Engineer: The target is thioredoxin from Flavobacteriaceae: MFYSKYLAFLLFCFLLSAQSIPSLNYTEIKPLLNQKGDKIYVVNFWATWCAPCIKELPYFESLNQRKDVEVLLVSLDFPKHKQSRLLPFVDKNKLQSKIVHLDDKDENYWINDIDPNWSGALPATLIFTKKQRGFYEQSFTASKLDKILKLFKP

The starting design is a 73-residue minibinder: EEEERKRRARLSFRPRMLVREAEAEGADEVAERLRELGEKATIRQLRQIKRAFDENEDLDYAEAIEIAERILQ

What is the site like?

Analyst: The target offers nonpolar side chains, including Trp49, Leu76, Phe78, Trp110 and Ile111, alongside the charged Lys80, Arg85, Lys105 and Glu107 and a loop running through Asn117 to Leu122. Every structure and binding outcome here is computed, not measured. The starting binder has no reliable placement on the target.

Engineer: In which direction do the binder swaps p.Arg14Leu, p.Met17Glu and p.Arg20Glu push binding?

Analyst: Downward, by prediction. They make helix 1 more negative, but neither version docks reliably, so contacts cannot explain the loss.

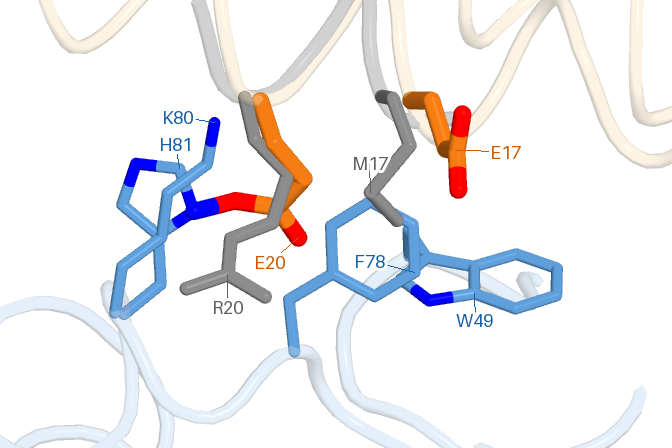
Swaps p.Arg20Glu and p.Met17Glu near target Trp49, Phe78 and His81, with the old binder laid onto the new pose, old side chains gray, new ones orange and target residues blue. In every panel, a dashed line is a polar contact in that particular model; the text goes by what most predictions agree on, which may be fewer bonds.

Engineer: Would p.Ala9His, p.Arg20Val and p.Glu21His hurt how the starting binder sticks?

Analyst: Yes, they are predicted to hurt. All lie in helix 1, the placement stays uncertain, and no single swap can be blamed.

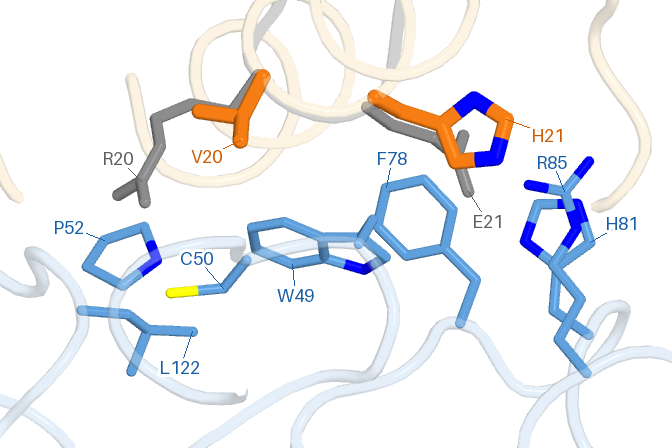
Swaps p.Glu21His and p.Arg20Val near target Trp49, His81, Arg85 and Leu122.

Engineer: Characterise the outcome of p.Arg14Val, p.Arg16Tyr and p.Leu59Phe.

Analyst: Impaired binding is expected. Helix 1 loses two positive charges and a loop gains an aromatic ring, with no dependable contacts to interpret.

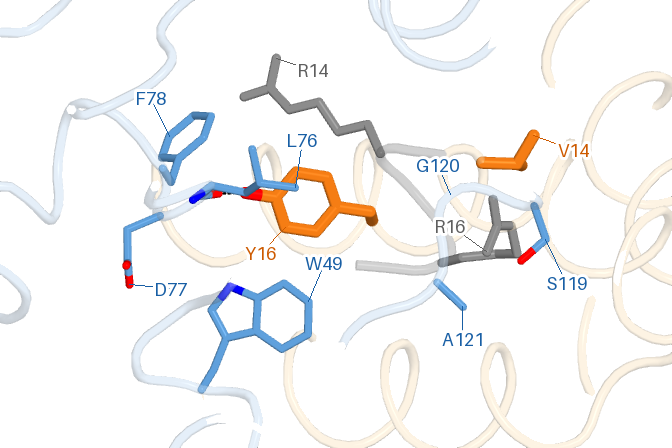
Swaps p.Arg16Tyr and p.Arg14Val near target Trp49, Phe78 and Ser119.

Engineer: Which way does p.Glu2Arg move binding?

Analyst: Nowhere much; predicted binding stays put. The new arginine, early in helix 1, hydrogen-bonds to target Asn117, but this brings no clear benefit and the swap is dropped.

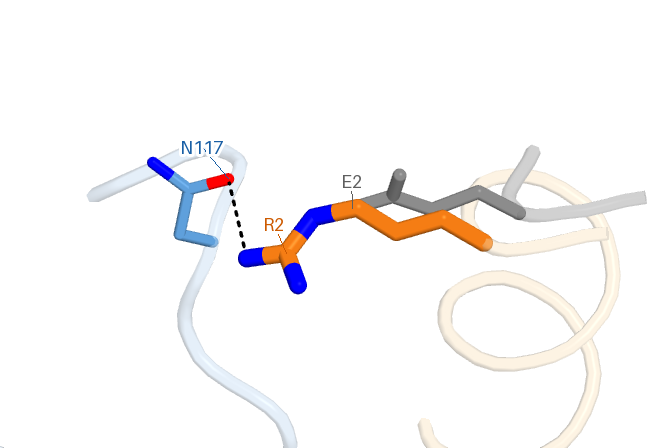
Swap p.Glu2Arg beside target Asn117.

Engineer: Would p.Phe13His hurt?

Analyst: Yes, the prediction worsens. Histidine puts a smaller, more polar ring on helix 1, so nonpolar bulk may matter here, though neither pose is clear enough to tell.

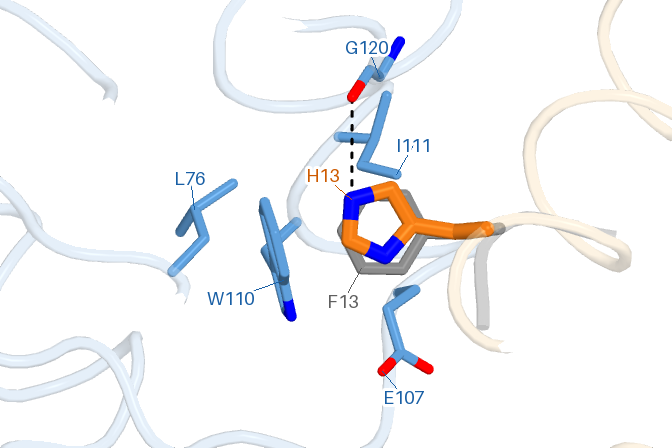
Swap p.Phe13His near target Leu76, Trp110 and Ile111.

Engineer: How would you describe the outcome of p.Arg7Met?

Analyst: Weaker modelled binding. Helix 1 trades a charge for a nonpolar chain, and without a settled pose the cause remains open.

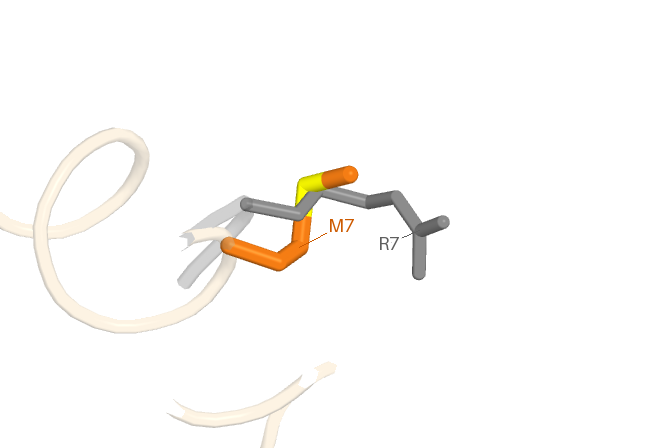
Swap p.Arg7Met, with no target residue close enough to draw.

Engineer: Where does p.Arg14Ala take binding?

Analyst: Downward, as computed. Trimming this helix 1 side chain to a methyl group leaves the docking unresolved. The start remains the best design so far.

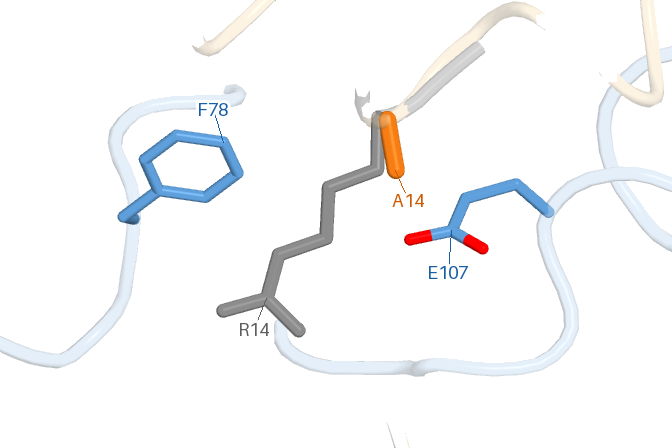
Swap p.Arg14Ala near target Phe78 and Glu107.

Engineer: Would p.Arg14Lys weaken the binder's hold?

Analyst: No, it is predicted to help greatly, and this becomes the best design so far. The binder now has a definite pose, with Lys14 lying against target Phe78 and forming a salt bridge with target Glu107. Lysine offers a hydrocarbon stem to the ring and a positive tip to the acid. Arginine is positive too, so the gain plausibly comes from lysine's slimmer shape.

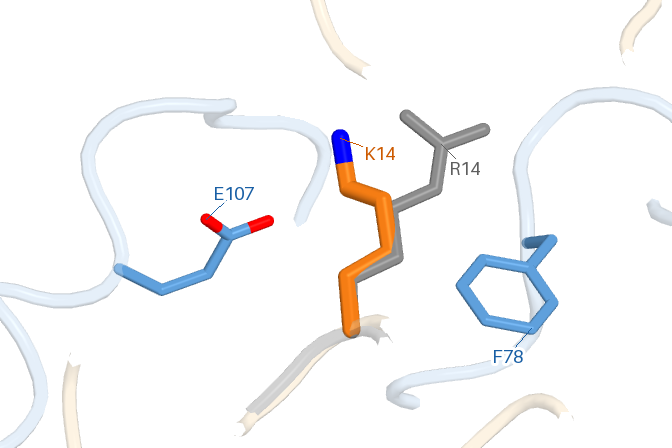
Swap p.Arg14Lys near target Phe78 and Glu107.

Engineer: With Lys14 carried forward, characterise p.Phe13Leu.

Analyst: Severely impaired binding, by prediction. Binder Phe13 nestles among target Leu76, Glu107, Trp110, Ile111 and Gly120, whereas leucine leaves the pose uncertain. Being nonpolar seems insufficient; this patch probably suits a broad, flat ring.

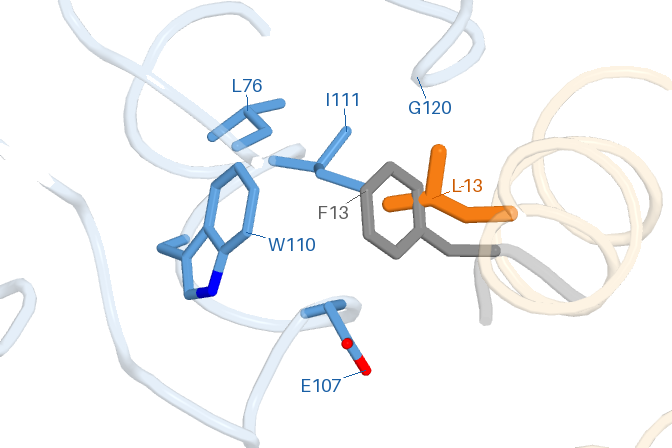
Swap p.Phe13Leu near target Leu76, Trp110 and Ile111.

Engineer: In which direction do p.Ala9Asn, p.Leu18Met and p.Asp58Glu push binding?

Analyst: Upward in the prediction, and all three are kept. In helix 1, Asn9 rests against target Ser119 as alanine does, and Met18 takes over leucine's contact with target Phe78. In a binder loop, Glu58 grazes target Lys80, where aspartate has no lasting contact. Binder Lys14 also gains packing against target Glu107. The fit may be snugger, but this step isolates no single swap.

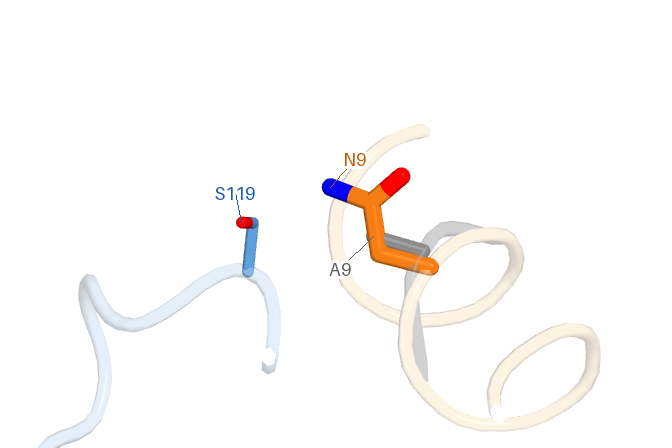
Swap p.Ala9Asn beside target Ser119.

Engineer: Would p.Lys6Arg, p.Phe13Tyr and p.Glu25Asn hurt that design?

Analyst: Yes, badly, according to the prediction, and the pose becomes unreliable. These helix 1 swaps alter Lys6, which hydrogen-bonds to target Asn117, and Glu25, which pairs with target Arg85, while adding a hydroxyl to the packed Phe13 ring. Any of them could be responsible.

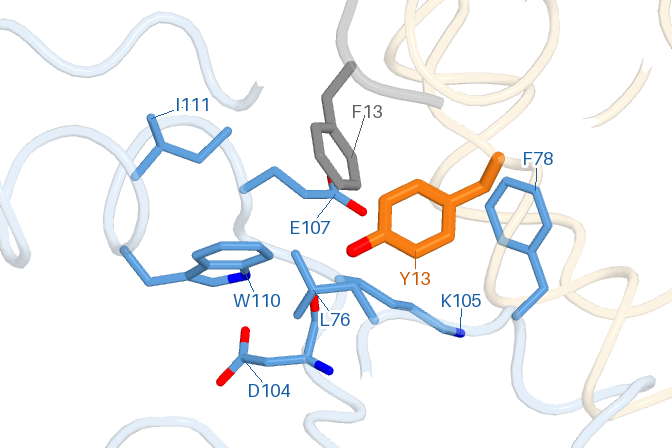
Swap p.Phe13Tyr, laid onto the earlier design's pose, near target Leu76, Glu107 and Trp110.

Engineer: What is the outcome of p.Phe13Glu?

Analyst: Much weaker predicted binding. The ring's packing gives way to an undefined pose. A carboxylate likely sits poorly among nonpolar groups and beside the target's negative Glu107.

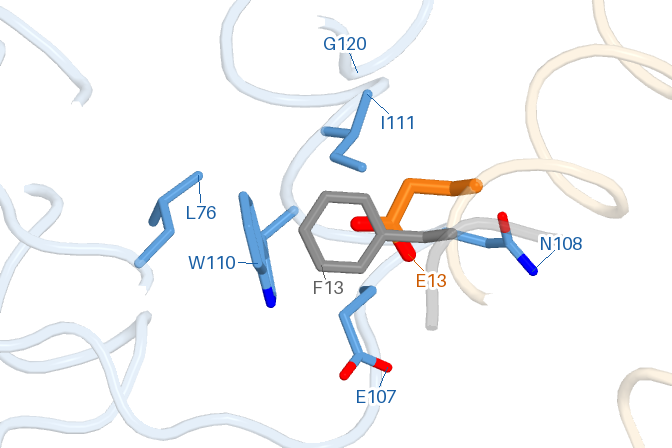
Swap p.Phe13Glu near target Leu76, Glu107 and Trp110.

Engineer: Which way does p.Arg10Leu send binding?

Analyst: Steeply downward, as modelled. From helix 1, Arg10 hydrogen-bonds to both the backbone and side chain of target Asn108, and lies along that residue, Ile111 and Asn112. Leucine's side chain cannot make those bonds, which may be why the binder no longer settles.

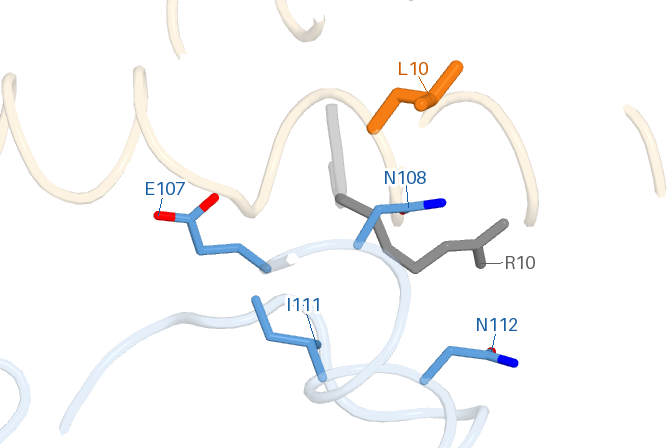
Swap p.Arg10Leu near target Asn108, Ile111 and Asn112.

Engineer: Would p.Lys6Phe, p.Met17Ile and p.Asp60Glu hurt?

Analyst: Yes, a large loss is expected, with no trustworthy pose. Beforehand, Lys6 bonds to target Asn117, Met17 lies against target Trp49 and Phe78, and loop residue Asp60 brushes target Lys80. Losing a hydrogen-bond donor or placing branched isoleucine in helix 1 could matter, but the effects cannot be separated.

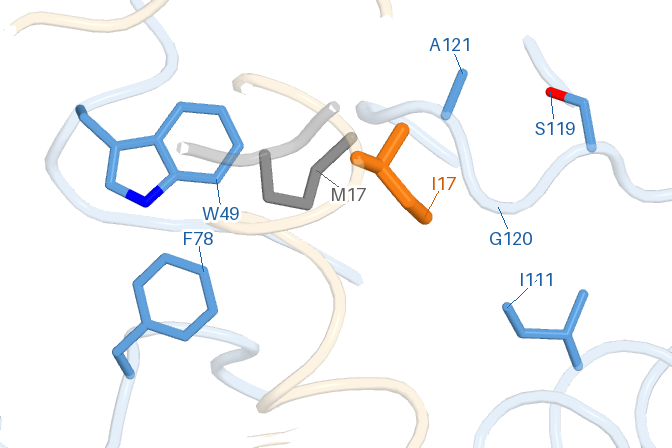
Swap p.Met17Ile, laid onto the earlier design's pose, near target Trp49 and Phe78.

Engineer: Characterise the outcome of p.Lys50Arg.

Analyst: Greatly impaired binding is predicted. Lys50, in helix 3, hydrogen-bonds to the backbone of target Lys105 and forms a salt bridge with target Glu107. Arginine keeps the charge, yet the docking turns uncertain, suggesting that its wider tip fits this spot poorly.

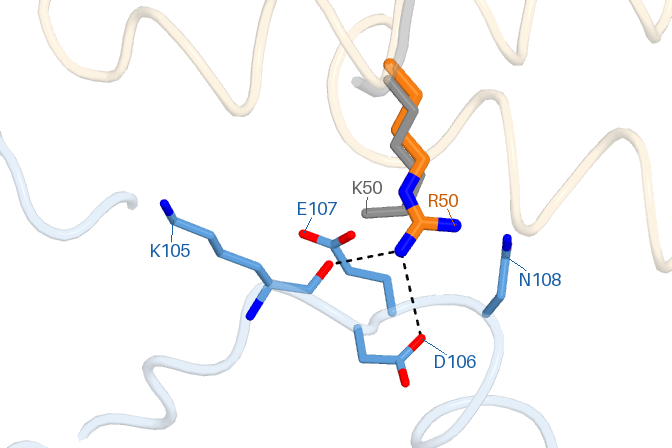
Swap p.Lys50Arg near target Lys105 and Glu107.

Engineer: In which direction does p.Glu57Asp push binding?

Analyst: Upward, by prediction, giving a new best design so far. This loop residue keeps its salt bridge with target Lys105 but stops packing against it, and binder Lys14 stops packing against target Glu107. A shorter acid may pair with less loss of flexibility, though the contacts alone do not explain the gain.

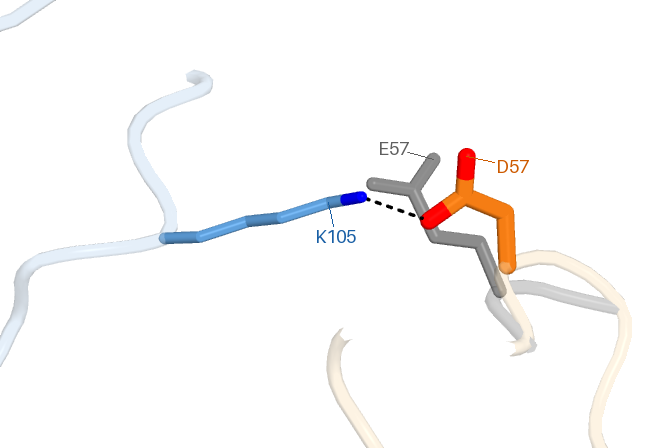
Swap p.Glu57Asp beside target Lys105.

Engineer: Would p.Phe13His, p.Arg20Glu and p.Leu59Ile hurt how it sticks?

Analyst: Yes, predicted binding falls sharply and no clear pose remains. Besides replacing the packed Phe13 ring, this step reverses the charge of Arg20, which leans on target Trp49 and hydrogen-bonds to the backbone of target Leu122. It also changes loop residue Leu59, whose backbone bonds to target Lys80. Histidine at 13 is unfavorable alone in the starting design, so it may contribute here.

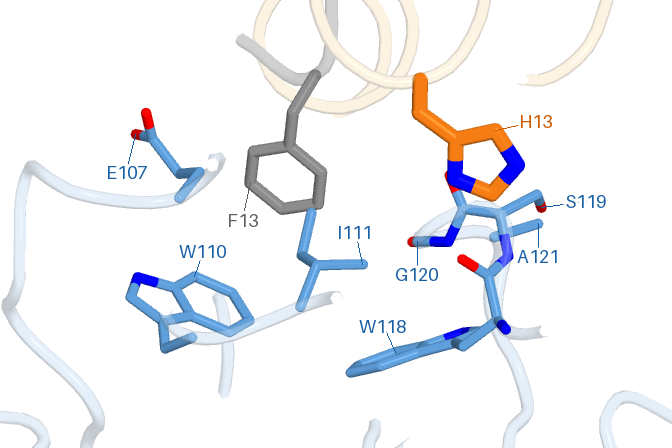
Swap p.Phe13His, laid onto the earlier design's pose, near target Glu107, Trp110 and Ile111.

Engineer: Which design is best overall?

Analyst: The one carrying p.Ala9Asn, p.Arg14Lys, p.Leu18Met, p.Glu57Asp and p.Asp58Glu. It is predicted to bind far better than the start, with a confidently modelled interface.

Its sequence is: EEEERKRRNRLSFKPRMMVREAEAEGADEVAERLRELGEKATIRQLRQIKRAFDENDELDYAEAIEIAERILQ

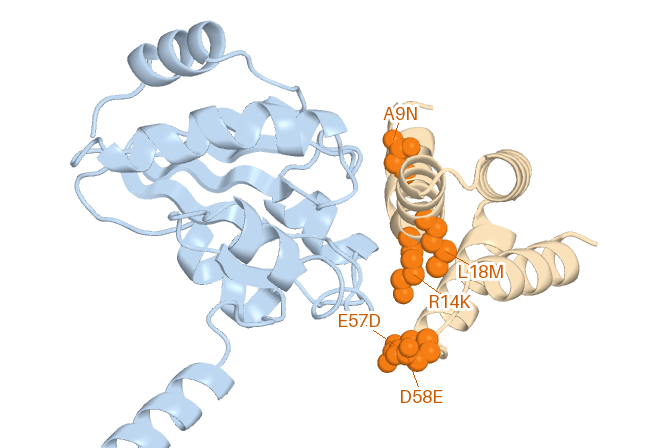
The whole final complex, with the target pale blue, the binder pale orange and side chains that differ from the start as orange spheres.

Engineer: What does this target want from a binder?

Analyst: The predictions favor an interface carried mainly by helix 1. It needs phenylalanine at 13 for the target's Leu76, Trp110 and Ile111 patch, arginine at 10 to bond with target Asn108, and lysine at 14, whose remaining contact in the final design is target Phe78. Binder Met17, Met18, Arg20 and Glu21 together cover target Trp49 and Phe78, while Glu21 and Glu25 pair with target Arg85, although no step tests these individually.

Beyond that helix, the predictions favor lysine at 50 for target Glu107 and the short acid aspartate at 57 for target Lys105. They argue against leucine, histidine or glutamate at 13, leucine at 10, alanine at 14, and arginine at 14 or 50. On this surface, matching the charge appears to be only part of the job, because side-chain length and shape also change the predicted binding.